# Changing an antibody Fv against a Paraclostridium phosphoesterase

Target, a phosphoesterase from Paraclostridium: MQKEGVNVKIGLISDTHSMIRKEVLNHFEGCDLIIHAGDVGSMEVIEELRKISDVKFIKGNCDKKAEFESIREDILIQFDSIKIYVVHDIKSIEKNLNKIGVDIVIYGHSHKSENYIKDNILYINPGSAGPKRFKLPTTIAILNITKDKDAEINLIEL

Starting Fv, numbered sequentially along each chain: VH: DVQLVESGGGLVQPGGSRKLSCSASGFQFYLYSFHWVRQAPEKGLEWVAYIKVQEGEKYYADTVKGRFTISRDDPKNTLFLQMTSLRSEDTAMYYCVRVNDLFPSSLNMFWGQGTTLTVSS VL: DIVMTQATSSVPVTPGESVSISCRSSKSLLDDEGINQLYWFLQRPGQSPQLLIYRASNRASGVPDRFSGSGSGTAFTLTISRLEAEDVGVYYCMQSLEFPITFGAGTKLELK

Backbone model:
Amino acid sequence: MQKEGVNVKIGLISDTHSMIRKEVLNHFEGCDLIIHAGDVGSMEVIEELRKISDVKFIKGNCDKKAEFESIREDILIQFDSIKIYVVHDIKSIEKNLNKIGVDIVIYGHSHKSENYIKDNILYINPGSAGPKRFKLPTTIAILNITKDKDAEINLIEL
Amino acid sequence: DVQLVESGGGLVQPGGSRKLSCSASGFQFYLYSFHWVRQAPEKGLEWVAYIKVQEGEKYYADTVKGRFTISRDDPKNTLFLQMTSLRSEDTAMYYCVRVNDLFPSSLNMFWGQGTTLTVSS
Amino acid sequence: DIVMTQATSSVPVTPGESVSISCRSSKSLLDDEGINQLYWFLQRPGQSPQLLIYRASNRASGVPDRFSGSGSGTAFTLTISRLEAEDVGVYYCMQSLEFPITFGAGTKLELK
């Protein structure tokens, strides 16, 4: 019998810079939500992702075109009992995330995939899914959260 | 499936040393914190030590402080308890316990099957 | 240190009955988010402890709905409705509000 520990599947993507690969769409099949952590490049990226799932996104430091003017630089997503904060550059965080009750921070900017825990907050950068830069791999991530609030993070190299 | 398998117990003389291991599978070890909990024969549960996820903060029961060291090897999915200056009072079944400190509102605990340490002359 | 008290050490039981087990703490177990850091475990004979209830009232995955937890602050209750023979063993409460982590002494349920 199938395991029932996975309640939600979230696709994590950042720093696309106007590029969206078919492989990304394939990997995000079945996601309940896709989060884009900024430096989108063009709204066509969001439109392609929306073919798969609902998309929450922010603008990054490179998203200066008029189409991004009304897009926020950060968002807070409530997901059952879990709060997810999305910001492009973690150095720009001015809020006290622990007082707000943030559990997960999704970010981008550095183009380096990583995850770590600091002050009981899980930080996840899915890396860059845009044009390859120097020797950095191009990546996305899948975050699975079970009904018991266990987390699983899978980094996918494109 | 989540699995925690303790090993390294057995018979040891008072004053001796022993290192317990807890091998983990079925989950991403580096995202979790762990306790060691022990149970003397026909007695209740006693907390021994804790190691925090990734940052390595460690806490010990007063009865073991200075003698026991908890540690983790995240790449190898293994938790350890190094024990020295063992006493007959340390005789117990030792359990490895996984906890999820990442989401404080949903702390779930999984217990291993235990490994028995006997400190006897 | 937070002292956890289970006043009853043993309860003889009969399958089908409802049973309640009490646990008291020497200090409120409410954390700064208003969540009770109180846990219930069952240790069946010859087995390791099994989590039943977390944060006072939430049933762990795979635990039958005949188990329920209630209470807040310093007084907590585990209730087993329509007890089954497999429910015998020792029940422990535990607090995880602060170090050192402490357990109650246990309440043994055994068939009459």

All structures and outcomes here are unverified predictions from a structural model, not measurements.

## Design 1

Q: What does heavy-chain Y30→H + heavy-chain L102→A + light-chain S61→R do?

A: It is predicted to weaken binding greatly, so the starting Fv remains the parent sequence. Y30 hydrogen-bonded to target N115, L102 packed against target I117 and L122, and S61 grazed target K147 and D148. Alanine may be too short for that hydrophobic patch, but the variant cannot be placed reliably, and no single change can be blamed.

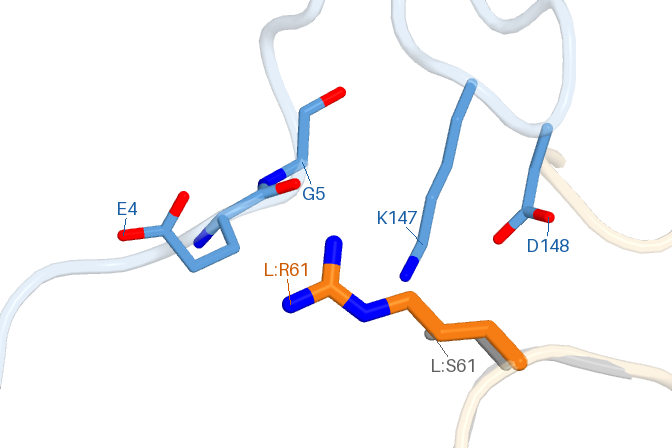
Light-chain S61→R near target K147 and D148, with the old side chain gray, the new one orange and target residues blue. Throughout, dashed lines are the polar contacts of just the one model drawn; the text follows the consensus of the predictions, so the two can differ.

## Design 2

Q: How does light-chain I101→V fare?

A: The modelled interaction gets stronger, and this becomes the parent sequence. Neither residue at this CDR-L3 position touches the target steadily, so contacts do not explain the gain.

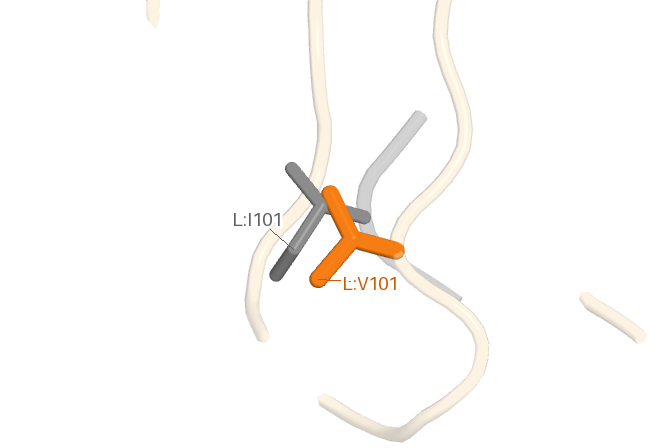
Light-chain I101→V, with no target residue close enough to draw.

## Design 3

Q: What follows from heavy-chain S33→P + heavy-chain P104→R + light-chain Q37→L?

A: The trio is predicted to stabilize the complex, and all three changes join the parent sequence. Where P104 in CDR-H3 made no lasting contact, arginine hydrogen-bonds to target N98, rests against G101 and forms a salt bridge with D103. Positions 33 and 37 make no steady contact before or after.

Elsewhere, heavy-chain Y32 trades target D150 for the A151 backbone, heavy-chain N100 gains a bond to the target D148 backbone, and heavy-chain Q54 loses one to target I117. Arginine's reach and charge plausibly help, though its contribution is not isolated.

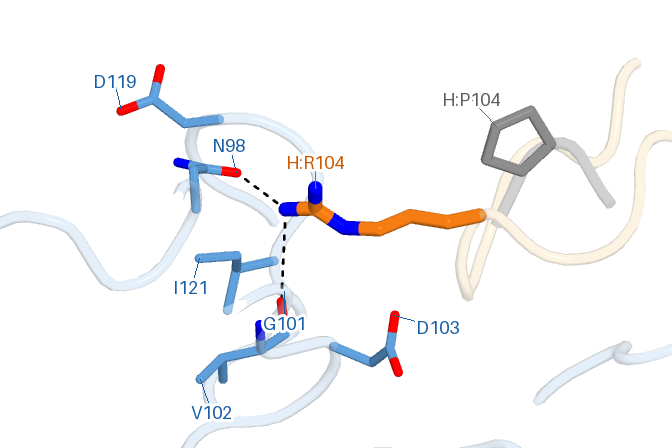
Heavy-chain P104→R with target N98, G101 and D103.

## Design 4

Q: What happens with heavy-chain N100→Y + light-chain S61→K?

A: Binding is predicted to weaken sharply, and the parent sequence stays. N100 hydrogen-bonded to target D150 and the backbones of D148 and K149, while S61 bonded to D148. The pose now shifts: tyrosine lies against target residues 117–120, and lysine finds no steady partner. Small polar side chains probably fit target residues 148–150 better than these larger ones.

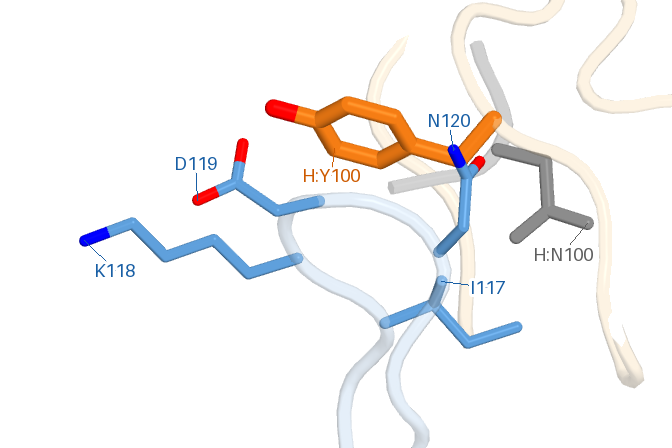
Heavy-chain N100→Y with target I117, K118, D119 and N120.

## Design 5

Q: What is the effect of heavy-chain Y30→F + Y32→V?

A: This design is predicted to bind worse and is set aside. In CDR-H1, phenylalanine still packs against target N115 but lacks the hydroxyl to hydrogen-bond with it. Valine loses Y32's bond to the target A151 backbone. Either missing bond could account for the decline.

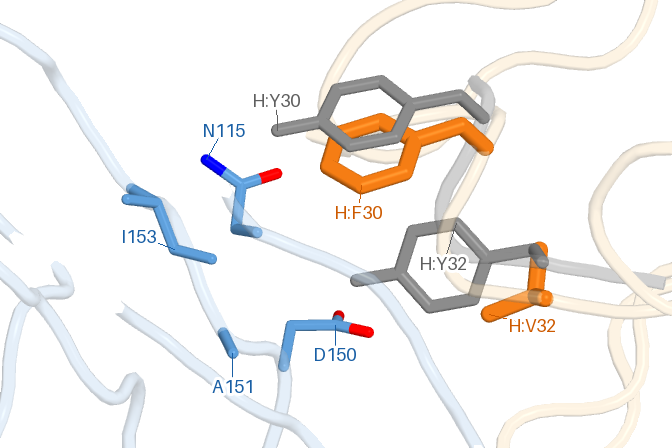
Heavy-chain Y30→F + Y32→V with target N115, D150, A151 and I153.

## Design 6

Q: How does heavy-chain N108→E turn out?

A: It is predicted to impair binding, leaving the parent sequence unchanged. N108 in CDR-H3 only brushed target D148, and glutamate makes no steady contact. Repulsion between the two acidic side chains is a possible cause.

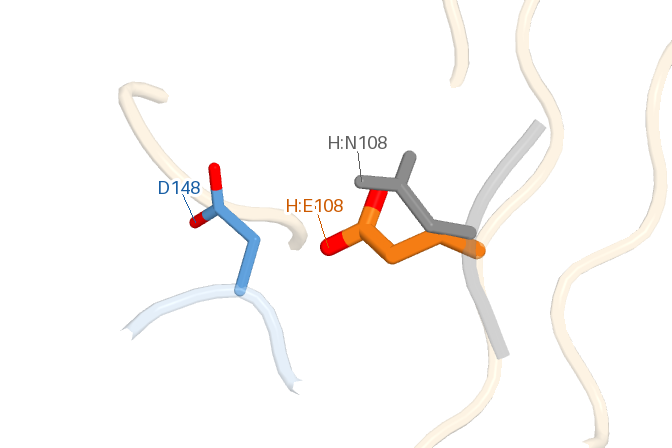
Heavy-chain N108→E near target D148.

## Design 7

Q: What comes of heavy-chain N100→Y + R104→T?

A: The pair is predicted to destabilize the complex severely and is dropped. It replaces two polar anchors in CDR-H3: N100 on target residues 148–150, and R104 on target N98, G101 and D103. Threonine lacks arginine's reach and charge, but no dependable pose emerges to show the new contacts. Both designs with tyrosine at 100 fare badly, though each carries a second change.

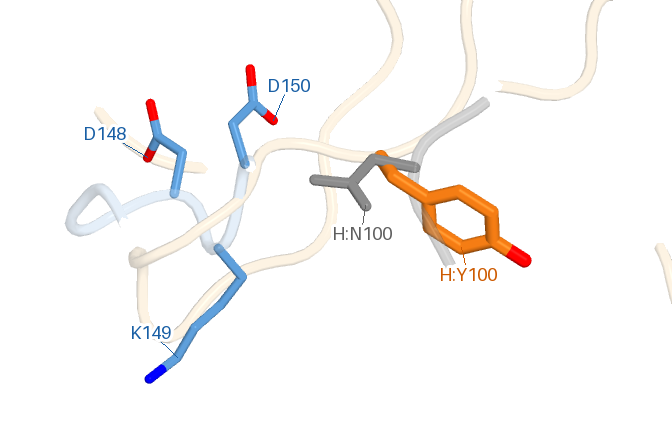
Heavy-chain N100→Y with target D148, K149 and D150.

## Design 8

Q: What about heavy-chain L31→M + heavy-chain L102→D + light-chain S61→T?

A: The modelled interaction gets much weaker, so the parent sequence stands. Both leucines packed against target I117, L31 also met target A151, and S61 bonded to target D148. A charged aspartate on a hydrophobic patch is the chemical suspect, but the pose is too uncertain to confirm this or separate the changes.

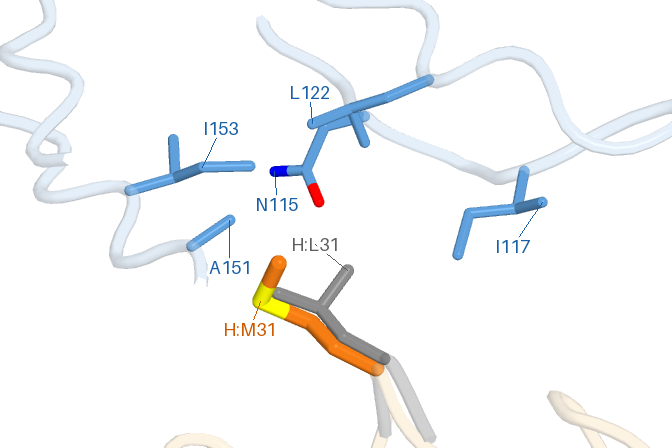
Heavy-chain L31→M with target N115, I117, L122, A151 and I153.

## Design 9

Q: What does heavy-chain D101→I bring?

A: It is predicted to bind far worse and is not kept. D101 in CDR-H3 hardly met target N120, whereas isoleucine packs against target I117 and A151 and bonds through its backbone to D150. However, heavy-chain N100 loses its bonds to the target D148 and K149 backbones, and heavy-chain L31 leaves target A151. The added packing seems to displace more valuable contacts.

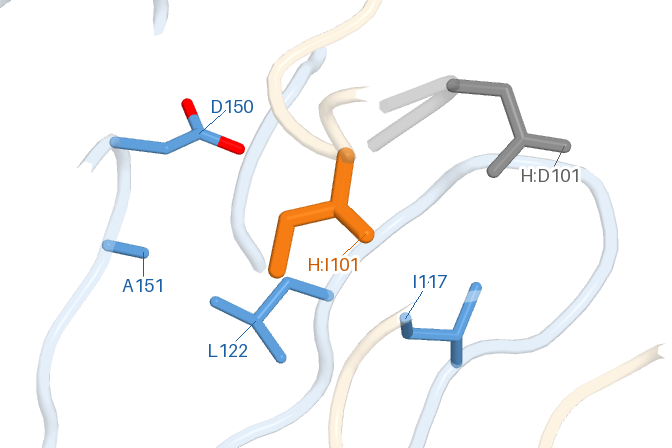
Heavy-chain D101→I with target I117, L122, D150 and A151.

## Design 10

Q: Where does heavy-chain S106→D lead?

A: Predicted binding weakens, and the parent sequence is retained. S106 in CDR-H3 lightly touched target K149, but aspartate forms no salt bridge or other steady contact. The acidic target residues flanking that lysine, D148 and D150, may discourage another negative charge.

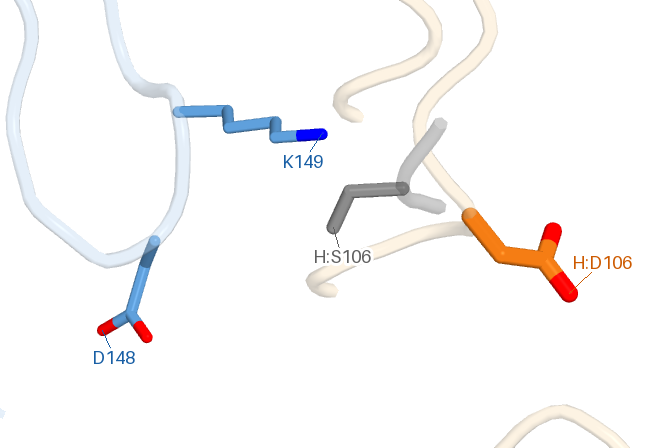
Heavy-chain S106→D near target D148 and K149.

## Design 11

Q: How does the complex respond to heavy-chain L102→W + S106→Y?

A: These changes are predicted to destabilize it markedly, and neither is carried forward. L102 packed against target I117 alone, while tryptophan also covers I104, N120, L122 and A151. Tyrosine loses serine's light touch on target K149. Meanwhile, heavy-chain N100 gives up its bonds to target D148 and D150, which pass to heavy-chain N108, and heavy-chain L31 leaves target A151. The extra bulk appears to rearrange CDR-H3 unfavorably.

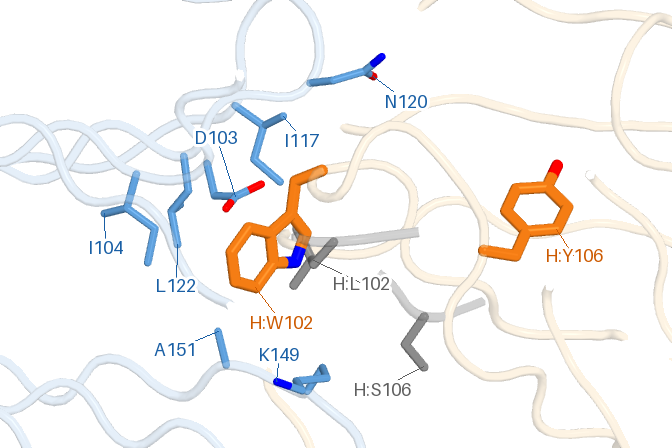
Heavy-chain L102→W + S106→Y with target I104, I117, N120, L122, K149 and A151.

## Design 12

Q: What results from heavy-chain Y32→I?

A: The change is predicted to impair binding and is discarded. Like valine earlier, isoleucine cannot replace tyrosine's hydrogen bond to the target A151 backbone. Heavy-chain L102 gains packing on target L122, apparently too little to compensate. Made alone, this change supports a role for Y32 itself.

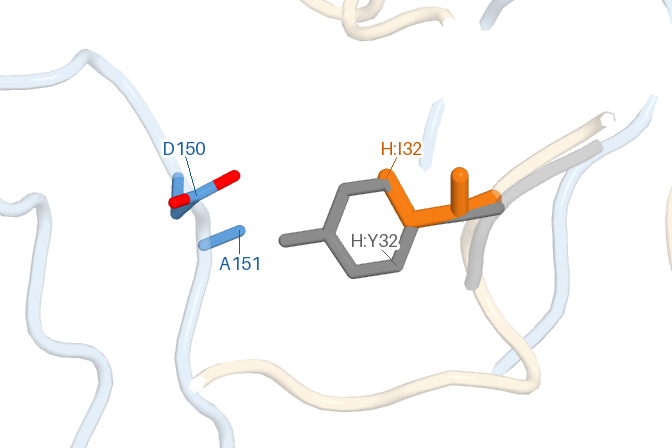
Heavy-chain Y32→I near target D150 and A151.

## Design 13

Q: And heavy-chain Y32→W?

A: The modelled interaction becomes far weaker, so tyrosine stays. Tryptophan packs against target I117 instead of bonding to the A151 backbone. Heavy-chain L31, V53 and N100 lose contacts with target A151, I117 and D150, respectively, despite gains by heavy-chain D101 and L102. Together with valine and isoleucine, this suggests the position needs tyrosine's size and hydroxyl.

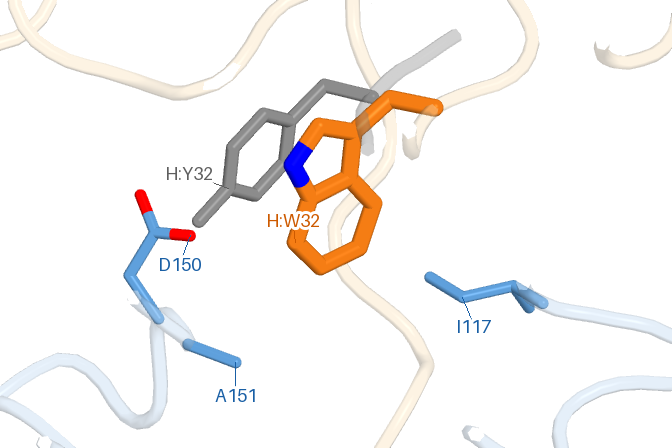
Heavy-chain Y32→W with target I117, D150 and A151.

## Design 14

Q: What happens with heavy-chain Y30→H + V53→P?

A: The pair is predicted to improve binding and joins the parent sequence. Histidine gives up tyrosine's packing on target N115 but keeps the hydrogen bond, which phenylalanine could not. Proline packs against target I117 as valine did and may stiffen CDR-H2, while heavy-chain L102 loses touch with I117. These contacts do not clearly explain the gain, and neither change is isolated. Still, histidine at 30 is evidently tolerated here, which points toward the other changes in design 1.

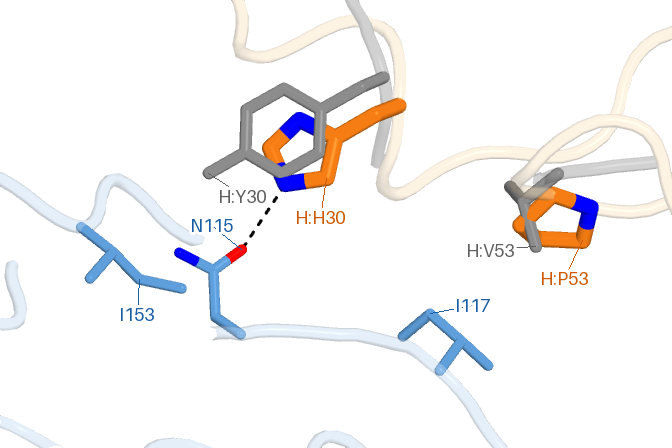
Heavy-chain Y30→H + V53→P with target N115, I117 and I153.

## The overall result

Design 14 is the best, with a confidently modelled interface, and is predicted to bind far better than the starting Fv. It carries heavy-chain Y30→H + S33→P + V53→P + P104→R and light-chain Q37→L + I101→V.

Final sequence: VH: DVQLVESGGGLVQPGGSRKLSCSASGFQFHLYPFHWVRQAPEKGLEWVAYIKPQEGEKYYADTVKGRFTISRDDPKNTLFLQMTSLRSEDTAMYYCVRVNDLFRSSLNMFWGQGTTLTVSS VL: DIVMTQATSSVPVTPGESVSISCRSSKSLLDDEGINLLYWFLQRPGQSPQLLIYRASNRASGVPDRFSGSGSGTAFTLTISRLEAEDVGVYYCMQSLEFPVTFGAGTKLELK

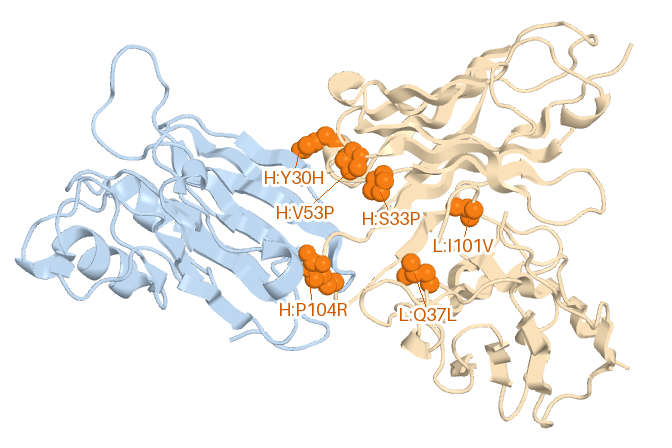
The final complex, with the target pale blue, the binder pale orange and side chains that differ from the start as orange spheres.

## What this target wants

The predictions favor precise polar contacts along target residues 148–153. These come from asparagine at heavy-chain 100, tyrosine at heavy-chain 32 and serine at light-chain 61. Heavy-chain Q28 on the target I153 backbone and heavy-chain R98 on target D150 also contribute, though neither was varied. Target N115 seems to suit a hydrogen-bonding ring at heavy-chain 30, and the target loop around G101 and D103 a long, basic arginine at heavy-chain 104.

Around target I117 and A151, the models favor modest hydrophobic side chains: heavy-chain L31, P53 and L102. Heavy-chain F103, never changed, covers target I82, I104 and I145.

The predictions disfavor acids at heavy-chain 106 and 108, loss of the tyrosine at heavy-chain 32, and added hydrophobic bulk at heavy-chain 100–102. Extra packing repeatedly accompanies weaker predicted binding when it comes at the expense of heavy-chain N100's hydrogen bonds.